# Reshaping a minibinder against a BLUF domain protein

The target is a BLUF domain-containing protein from Caulobacterales, and the sequence used here may be one domain of it.

Target sequence: MTDPLARRGLYRLIYASRAADPAAIDETLRAVVASSIQNNRIDDITGFLAAGEGRFLQVLEGPGQTVAQAYERIGADPRHDEIVLIADGPAERRLFSDWNMGQRRLAAEDASALSEVGLEHFTPAGLDEERAIRLLSLLGARHLR

Its binding site combines an exposed β-strand with nearby helices and loops. The binder is a 74-residue miniprotein.

Starting design: NFDMKKVEKTVDLYLERIGAEPIAVFIVEKDGDLVVMTKQENSAIKFVFDKDSELLSFFYGMDPEAYDEFVEEN

The predicted pose of the binder on its target:
Amino acid sequence: MTDPLARRGLYRLIYASRAADPAAIDETLRAVVASSIQNNRIDDITGFLAAGEGRFLQVLEGPGQTVAQAYERIGADPRHDEIVLIADGPAERRLFSDWNMGQRRLAAEDASALSEVGLEHFTPAGLDEERAIRLLSLLGARHLR
Amino acid sequence: NFDMKKVEKTVDLYLERIGAEPIAVFIVEKDGDLVVMTKQENSAIKFVFDKDSELLSFFYGMDPEAYDEFVEEN
Repeated sequence: MTDPLARRGLYRLIYASRAADPAAIDETLRAVVASSIQNNRIDDITGFLAAGEGRFLQVLEGPGQTVAQAYERIGADPRHDEIVLIADGPAERRLFSDWNMGQRRLAAEDASALSEVGLEHFTPAGLDEERAIRLLSLLGARHLR
Repeated sequence: NFDMKKVEKTVDLYLERIGAEPIAVFIVEKDGDLVVMTKQENSAIKFVFDKDSELLSFFYGMDPEAYDEFVEEN
């Protein structure tokens, strides 16, 4: 019997992964978006997905069991591998809630955001939670105006 | 300077995949990027294309008022 308080309330989950086919990254991103739109609207999940140099970094925020179920689907998705869980825990508030899901393909101007979290290249698997949130926040802020 | 046929093709592919039916579209060049924003009955979607007309950023499930605010500010 599971703890009745297990995964209740708002959770934040952050993971990094490697694209299975980096040459088809645009097609992969379109397919991920379509799946995310359908599931996230129904599941009350919000977040942000950064893609670059054949790698992904994503944050999901929402009801704890719903986020866990989304991560199971992500783990089963053959379009990426080498999945590293950076964070999974309770959150007091959403940080990525102006949309259901945003995504960004990293570009040269993002080098300053990578540098702020100690990265020369987009290698998110080594980030801790604080630096992953920082990077995703900096990348998400580029859409605001 | 933007390849508008390429931009439209990308937007149409995304809208088709997600089943979105736009009722309004706003296009503006901002800081060297091309921004295409669509409004649906219950949502807004923002696409940002780089100088090579490649999709740089995509944001879906925004409130439809975000479209109106963006048009007002740009």

The binder's fourth strand pairs, backbone to backbone, with the target strand running from Asn100 to Arg105. Its first helix lies against the target helix bearing Arg30, Val33 and Ile37. All structures and binding effects described here are inferred by computation, not observed in experiments.

Each candidate makes several changes to the best binder so far, called the incumbent. They carry forward only if that candidate takes its place.

## The first helix and the paired strand

The first candidate combines Tyr14→Glu, Leu56→Gln and Glu73→Gln. Tyr14, in the first helix, rests against target Arg30 and Val33. Leu56, in the fourth strand, leans on target Arg104 and pairs with the Arg105 backbone, while Glu73, in the second helix, has no steady partner.

The predicted affinity roughly equals the incumbent's, so the starting design stays. Glu14 gives up target Val33 but forms a salt bridge with Arg30, and Gln56 keeps the strand pairing. New polar interactions may offset the lost packing.

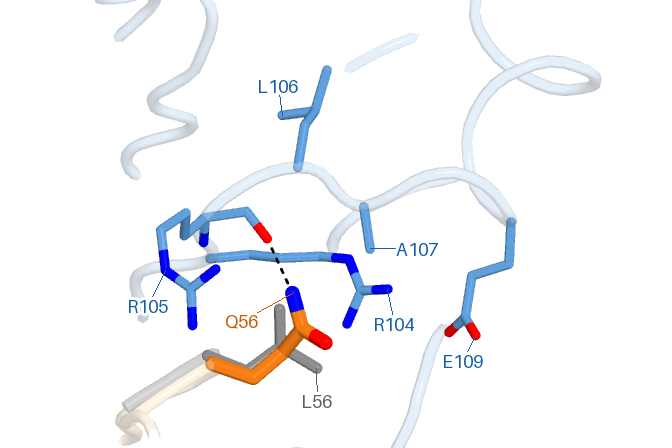
Leu56→Gln near target Arg104 and Arg105, with the old side chain gray, the new one orange and target residues blue. The close-ups each come from a single predicted structure, whose polar contacts are dashed; a bond that most other predictions lack is treated as absent in the text.

Next come Tyr14→Asp, Glu54→Leu and Asn74→Leu. These replace the ring against target Arg30 and Val33, a loop charge near the like-charged target Asp26, and a terminal residue with no steady contact.

In the prediction, association deteriorates sharply, and no reliable bound arrangement emerges. Aspartate may be too short to replace the ring's packing with a salt bridge as glutamate can, though either leucine could also be responsible.

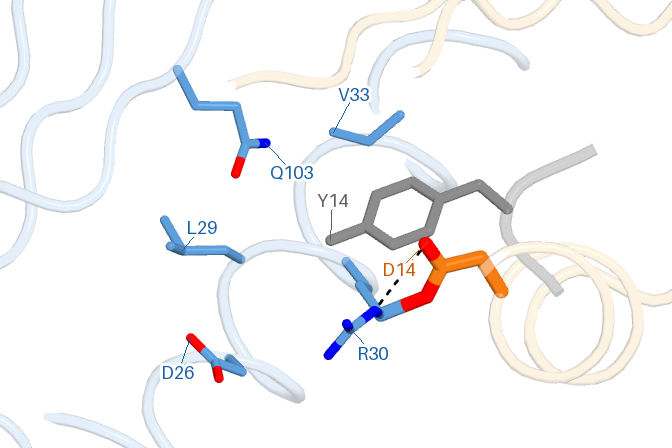
Tyr14→Asp among target Asp26, Arg30, Val33 and Gln103.

Another candidate brings Lys30→Tyr, Glu54→Tyr and Phe59→His. Lys30, in the first strand, lies against target Arg145 and hydrogen-bonds to its backbone, and Glu54 neighbors target Asp26. Phe59 extends from the fourth strand toward target Phe48, Trp99, Gly102 and His143.

The modelled variant binds far less favorably than the incumbent and cannot be placed with confidence. A smaller, polar histidine plausibly suits that aromatic patch poorly, but its effect is not isolated.

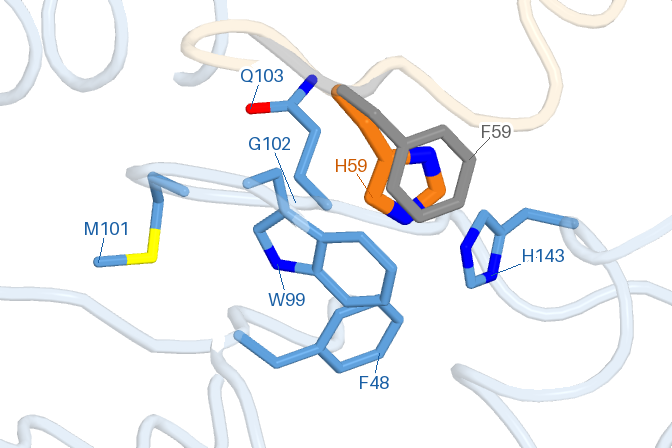
Phe59→His, overlaid on the earlier design's pose, beside target Phe48, Trp99 and His143.

## Around target Arg104 and His143

Arg17→Ala, Val48→Ile and Ser57→Asn arrive together. Arg17, in the first helix, presses its positive charge close to target Arg30. Val48, in the third strand, has no steady contact, and Ser57 hydrogen-bonds to target Arg104.

The computed affinity exceeds the incumbent's, and all three changes carry forward. Ala17 still touches target Arg30, now without the like charge, and its backbone bonds to target Gln38. The longer Ile48 reaches target His143. Asn57 keeps the bond to target Arg104, packs against it and adds a bond to the Gln103 backbone. Less repulsion and a closer fit probably both help, although no single change can claim the gain.

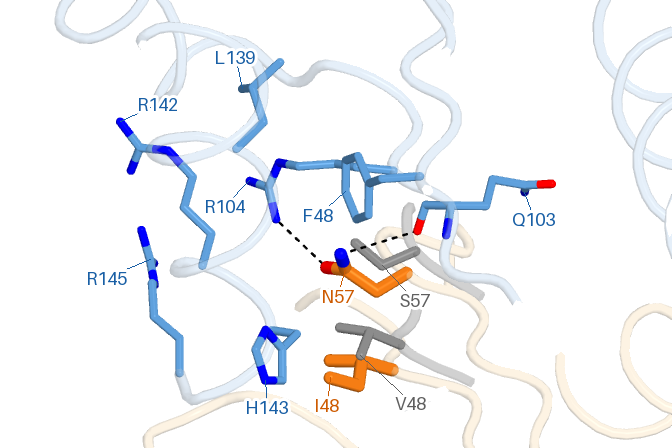
Ser57→Asn and Val48→Ile with target Gln103, Arg104 and His143.

The new incumbent receives Tyr14→Phe, Asp33→Glu and Asn57→Lys. Tyr14 now hydrogen-bonds to target Gln103 as well as touching Arg30. Asp33, in the second strand, grazes target Arg145, and Asn57 bonds to target Gln103 and Arg104.

Predicted association weakens greatly, leaving no trustworthy complex. Lysine would put a positive charge beside target Arg104, and phenylalanine lacks tyrosine's hydrogen-bonding hydroxyl. Either could be costly.

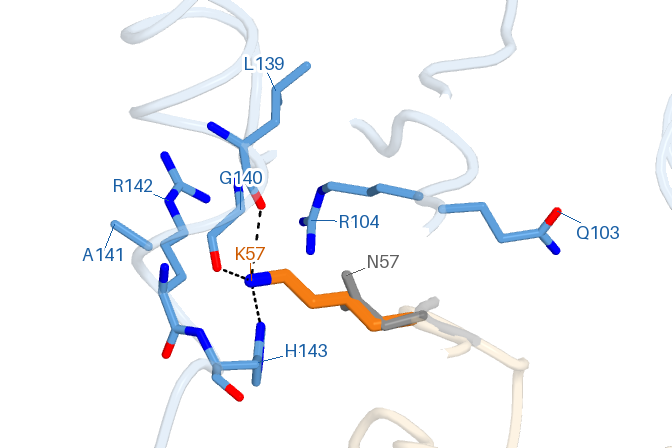
Asn57→Lys near target Gln103, Arg104 and His143.

## The aromatic patch and the helix contact

Asp33→Tyr, Phe59→Leu and Tyr60→Met follow. Asp33 only brushes target Arg145, whereas Phe59 lies against target Trp99, Gly102 and His143. Tyr60 covers target Ile37 and Ile42 while pairing with the backbone of Asn100 and Met101.

In the modelled complex, this variant binds much less favorably, and its placement is uncertain. Leucine and methionine are both hydrophobic, so the result hints that this surface needs the breadth and flatness of rings. The new Tyr33 could also interfere.

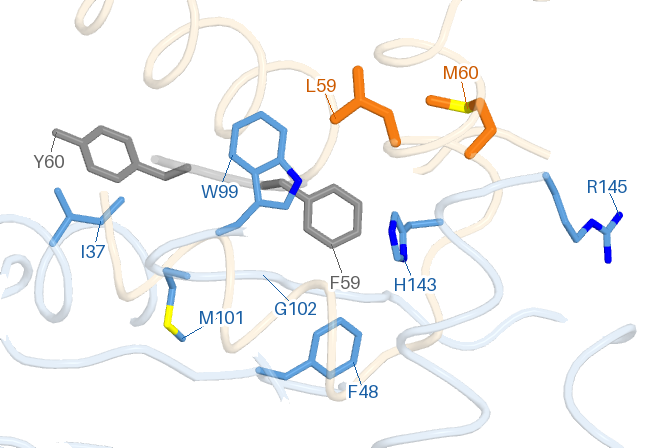
Tyr60→Met and Phe59→Leu, overlaid on the earlier pose, with target Ile37, Phe48 and Trp99.

The next pair is Ala17→Phe and Phe59→Met. Ala17 contacts target Arg30 and Gln38, and Phe59 spans target Trp99, Gly102 and His143.

The expected affinity trails the incumbent's. Phe17 retains target Arg30 but loses the backbone bond, and Met59 keeps only target Trp99. A flexible chain apparently covers less of the patch than a phenyl ring, which fits the histidine and leucine candidates too.

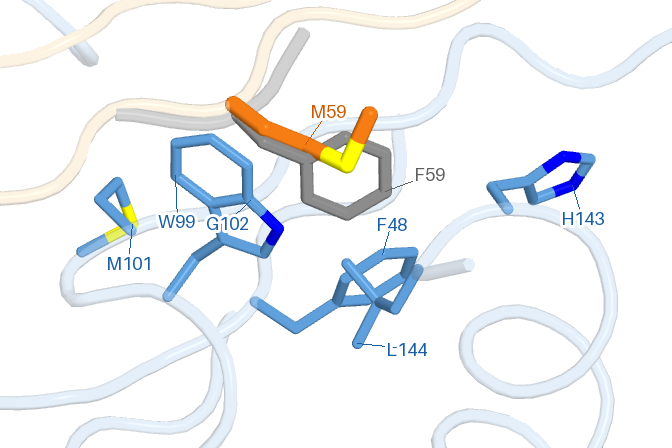
Phe59→Met beside target Phe48, Trp99, Gly102 and His143.

Tyr14→Glu returns, this time with Met37→Tyr. Tyr14 engages target Arg30 and Gln103, and Met37 reaches from the second strand to target Trp99.

Computed association seems to hold, and the incumbent remains. Glu14 forms salt bridges with target Arg30 and Arg105, while Tyr37 finds no lasting partner. Charge pairing may again compensate for lost contacts.

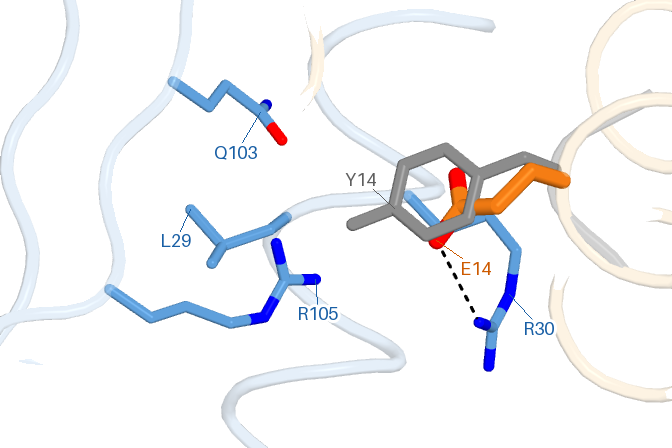
Tyr14→Glu with target Arg30, Gln103 and Arg105.

## The flanking helices

Ala20→Ser and Ala66→Ile alter two small residues. Ala20 sits in a loop without steady target contact, and Ala66, in the second helix, just reaches target Trp99.

This variant is predicted to bind more favorably and becomes the incumbent. Ser20 has no steady partner, and Ile66 only skims target Asp98. Binder Met62 settles against target Trp99 as binder Met37 and Lys46 lose their packing there. These contacts do not explain the improvement.

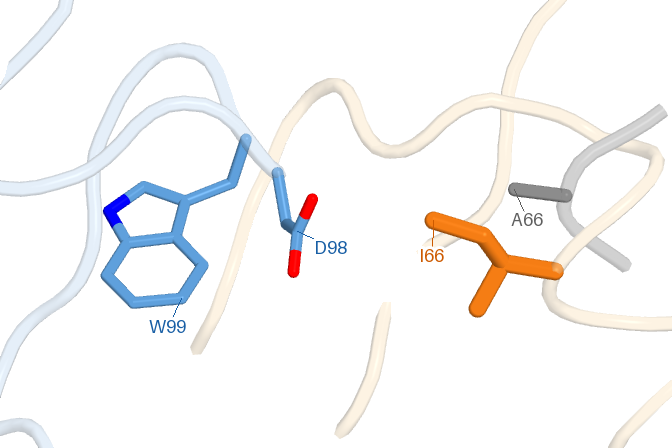
Ala66→Ile near target Asp98 and Trp99.

Ala17→Tyr and Asp33→Gln are tried on that background. Ala17 now lightly touches target Arg30, Ala34 and Gln38, and Asp33 is only just within reach of target Arg145.

Modelled association falls off steeply, with no dependable binding geometry. Tyrosine may crowd the two helices where they meet. The earlier Phe17 candidate also loses ground, although neither tests position 17 alone.

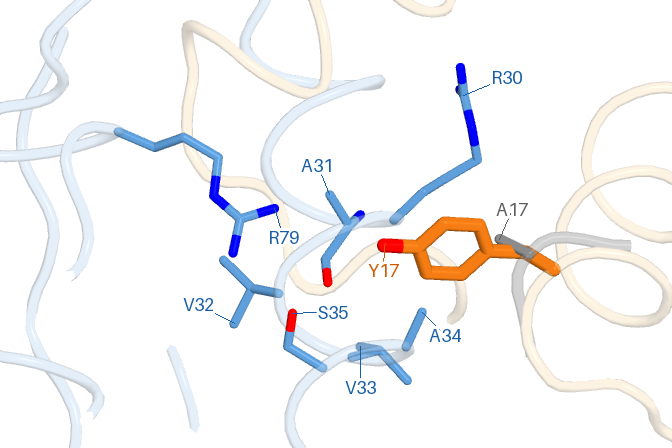
Ala17→Tyr, overlaid on the earlier pose, against target Arg30, Val33 and Ala34.

Next are Ile18→Leu, Val35→Ile and Met62→Lys. Ile18 rests on target Ala34 and Ile37, Val35 in the second strand has no steady contact, and Met62, in the loop after the fourth strand, touches target Trp99.

Predicted affinity about matches the incumbent's, so none is kept. Leu18 preserves the same packing, and Ile35 remains unengaged. Lys62 lies against target Asn100 and bonds to it through its own backbone. This looks like an even exchange of contacts.

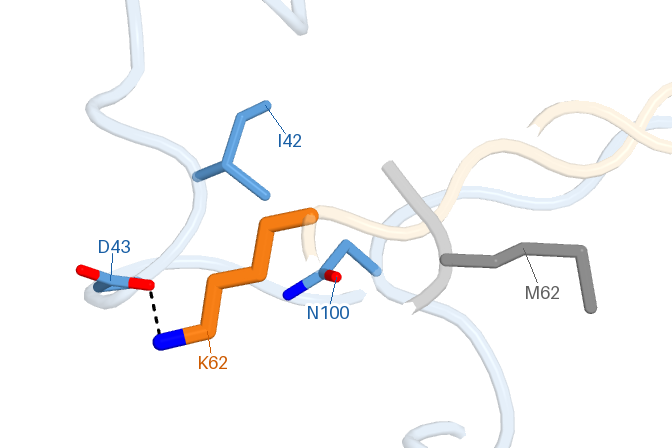
Met62→Lys near target Ile42, Asp43 and Asn100, with the old binder overlaid on the new pose.

## The paired strand and nearby loops

Leu56→Ala and Asp63→Arg change a strand residue paired with the backbone of target Arg105 and a loop residue grazing target Asp98.

The modelled variant binds about as favorably as the incumbent, which stays. Ala56 keeps the pairing, and Arg63 makes no steady contact. Position 56 appears to contribute mainly through its backbone, so a shorter side chain costs little.

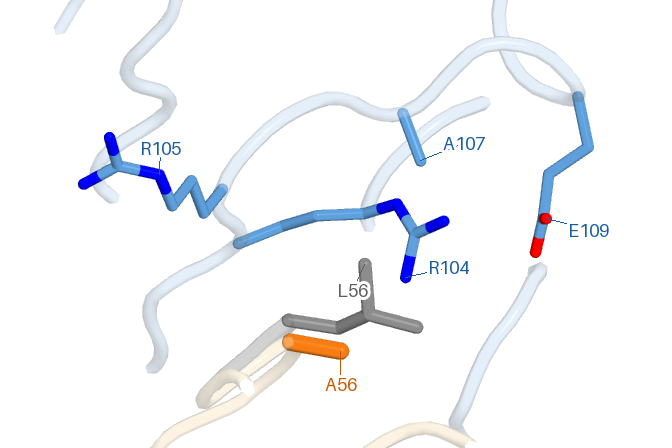
Leu56→Ala beside target Arg104, Arg105 and Glu109.

Lys46→Arg, Glu54→Met and Leu56→Gln come next. Lys46, in the third strand, bonds to the backbone of target His143. Glu54 now forms a salt bridge with target Arg105 while still near Asp26, and Leu56 pairs with the same arginine's backbone.

Association is predicted to stay level, and the changes are dropped. Arg46 and Gln56 preserve the existing bonds, while Met54 makes only glancing contacts. Removing an attraction and a repulsion together may leave little net effect.

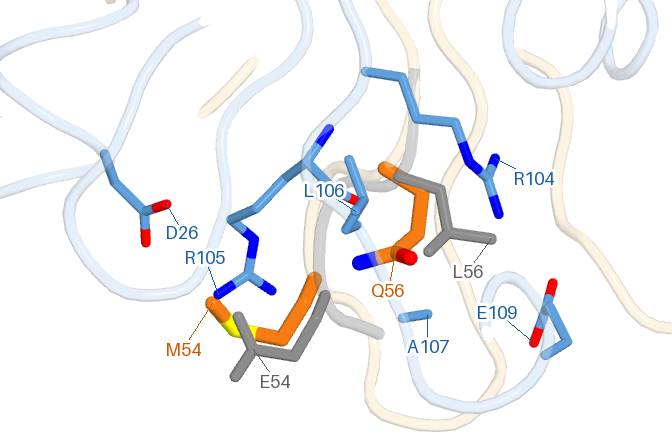
Leu56→Gln and Glu54→Met with target Asp26, Arg104 and Arg105.

Glu41→Lys and Asn42→Asp, at loop positions without steady target contacts, now accompany Met62→Lys, which replaces a side chain resting on target Trp99.

The computed complex is more favorable, making this candidate the incumbent. Lys62 again engages target Asn100, and binder Lys46 and Ile66 pack against target Trp99. Those same contacts appear in the earlier Lys62 candidate without a gain. The difference may lie with positions 41 and 42, perhaps through loop shape, or with that candidate's other changes.

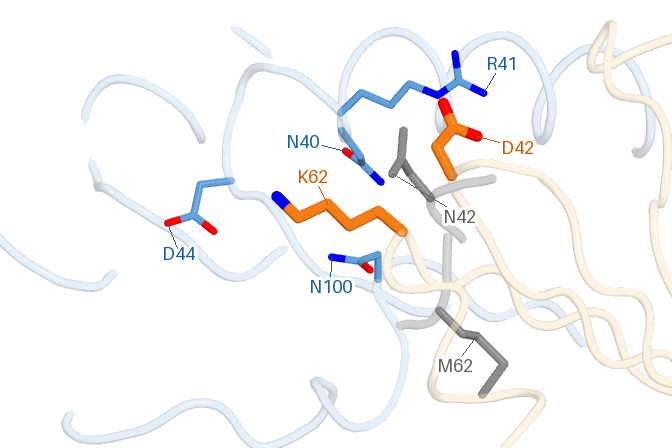
Met62→Lys and Asn42→Asp near target Arg41, Asp44 and Asn100, with the old binder overlaid on the new pose.

Ile48→Leu and Leu56→Glu alter the residue touching target His143 and the one paired with target Arg105.

The predicted affinity falls far below the incumbent's. Leu48 loses target His143 and merely brushes Arg142. Glu56 keeps the pairing and gains salt bridges with target Arg104 and Arg142, but also approaches target Glu109. Lost packing, repulsion or the cost of stripping water from a charge may outweigh the new bridges.

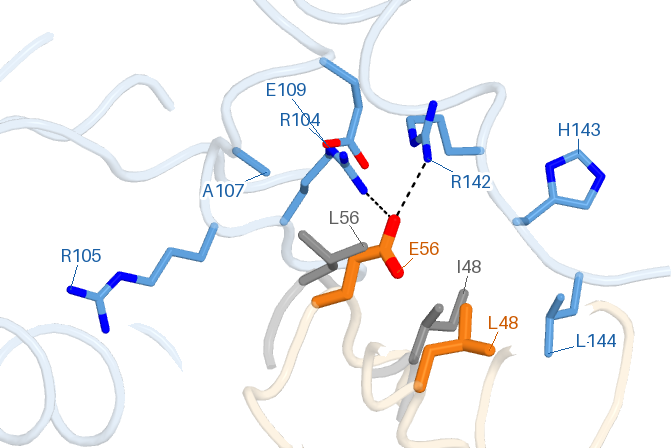
Leu56→Glu and Ile48→Leu among target Arg104, Glu109, Arg142 and His143.

Met37→Lys, Leu56→Phe and Asn57→Trp are made together. In this incumbent Met37 again touches target Trp99, Leu56 pairs with target Arg105, and Asn57 lies against target Arg104 and hydrogen-bonds to it.

Modelled association deteriorates greatly. Trp57 touches a broad area, including target Phe48, Arg104 and His143, but loses the hydrogen bond, and binder Phe59 no longer packs against target Phe48. Phe56 leans on target Arg104, while Lys37 has no steady partner. The large indole may displace a well-seated neighbor, so touching more residues need not mean fitting better.

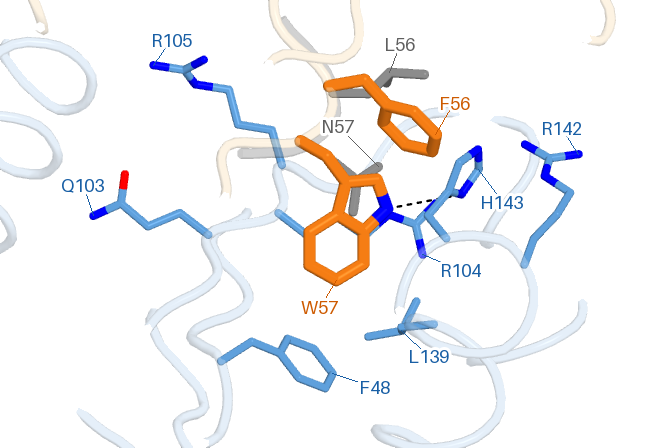
Asn57→Trp and Leu56→Phe with target Phe48, Arg104 and His143.

## What this target wants

The best design is the candidate that introduces Glu41→Lys, Asn42→Asp and Met62→Lys. It inherits Arg17→Ala, Val48→Ile, Ser57→Asn, Ala20→Ser and Ala66→Ile. It is predicted to bind far better than the start, with a confidently modelled interface.

Final design: NFDMKKVEKTVDLYLEAIGSEPIAVFIVEKDGDLVVMTKQKDSAIKFIFDKDSELLNFFYGKDPEIYDEFVEEN

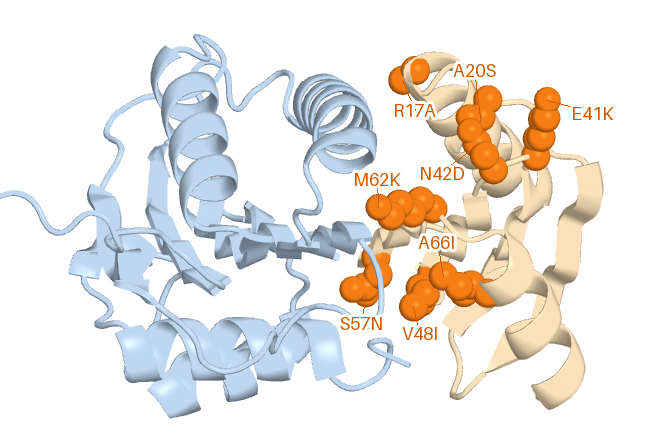
The final complex, with the target pale blue, the binder pale orange and side chains that differ from the start as orange spheres.

The predictions favor a binder strand that pairs with the target backbone through positions 56, 58 and 60 and presents rings on both faces. Phe58 and Tyr60 cover target Val33 and Ile37, while Phe59 fills the patch around target Phe48, Trp99 and His143. Every candidate replacing Phe59 fares worse, though each carries other changes.

Around that core, they favor a modest, neutral hydrogen-bonding side chain at 57, isoleucine at 48 against target His143, and a small uncharged residue at 17 opposite target Arg30. Position 14 accepts tyrosine or glutamate, 18 isoleucine or leucine, and 56 leucine, alanine or glutamine. Binder Met37, Lys46 and Ile66 gather around target Trp99, with binder Lys62 beside target Asn100.

With the caution that these changes are all tested in groups, the predictions argue against rings at 17, aspartate at 14, lysine or tryptophan at 57, glutamate at 56 together with leucine at 48, and giving up the rings at 59 and 60.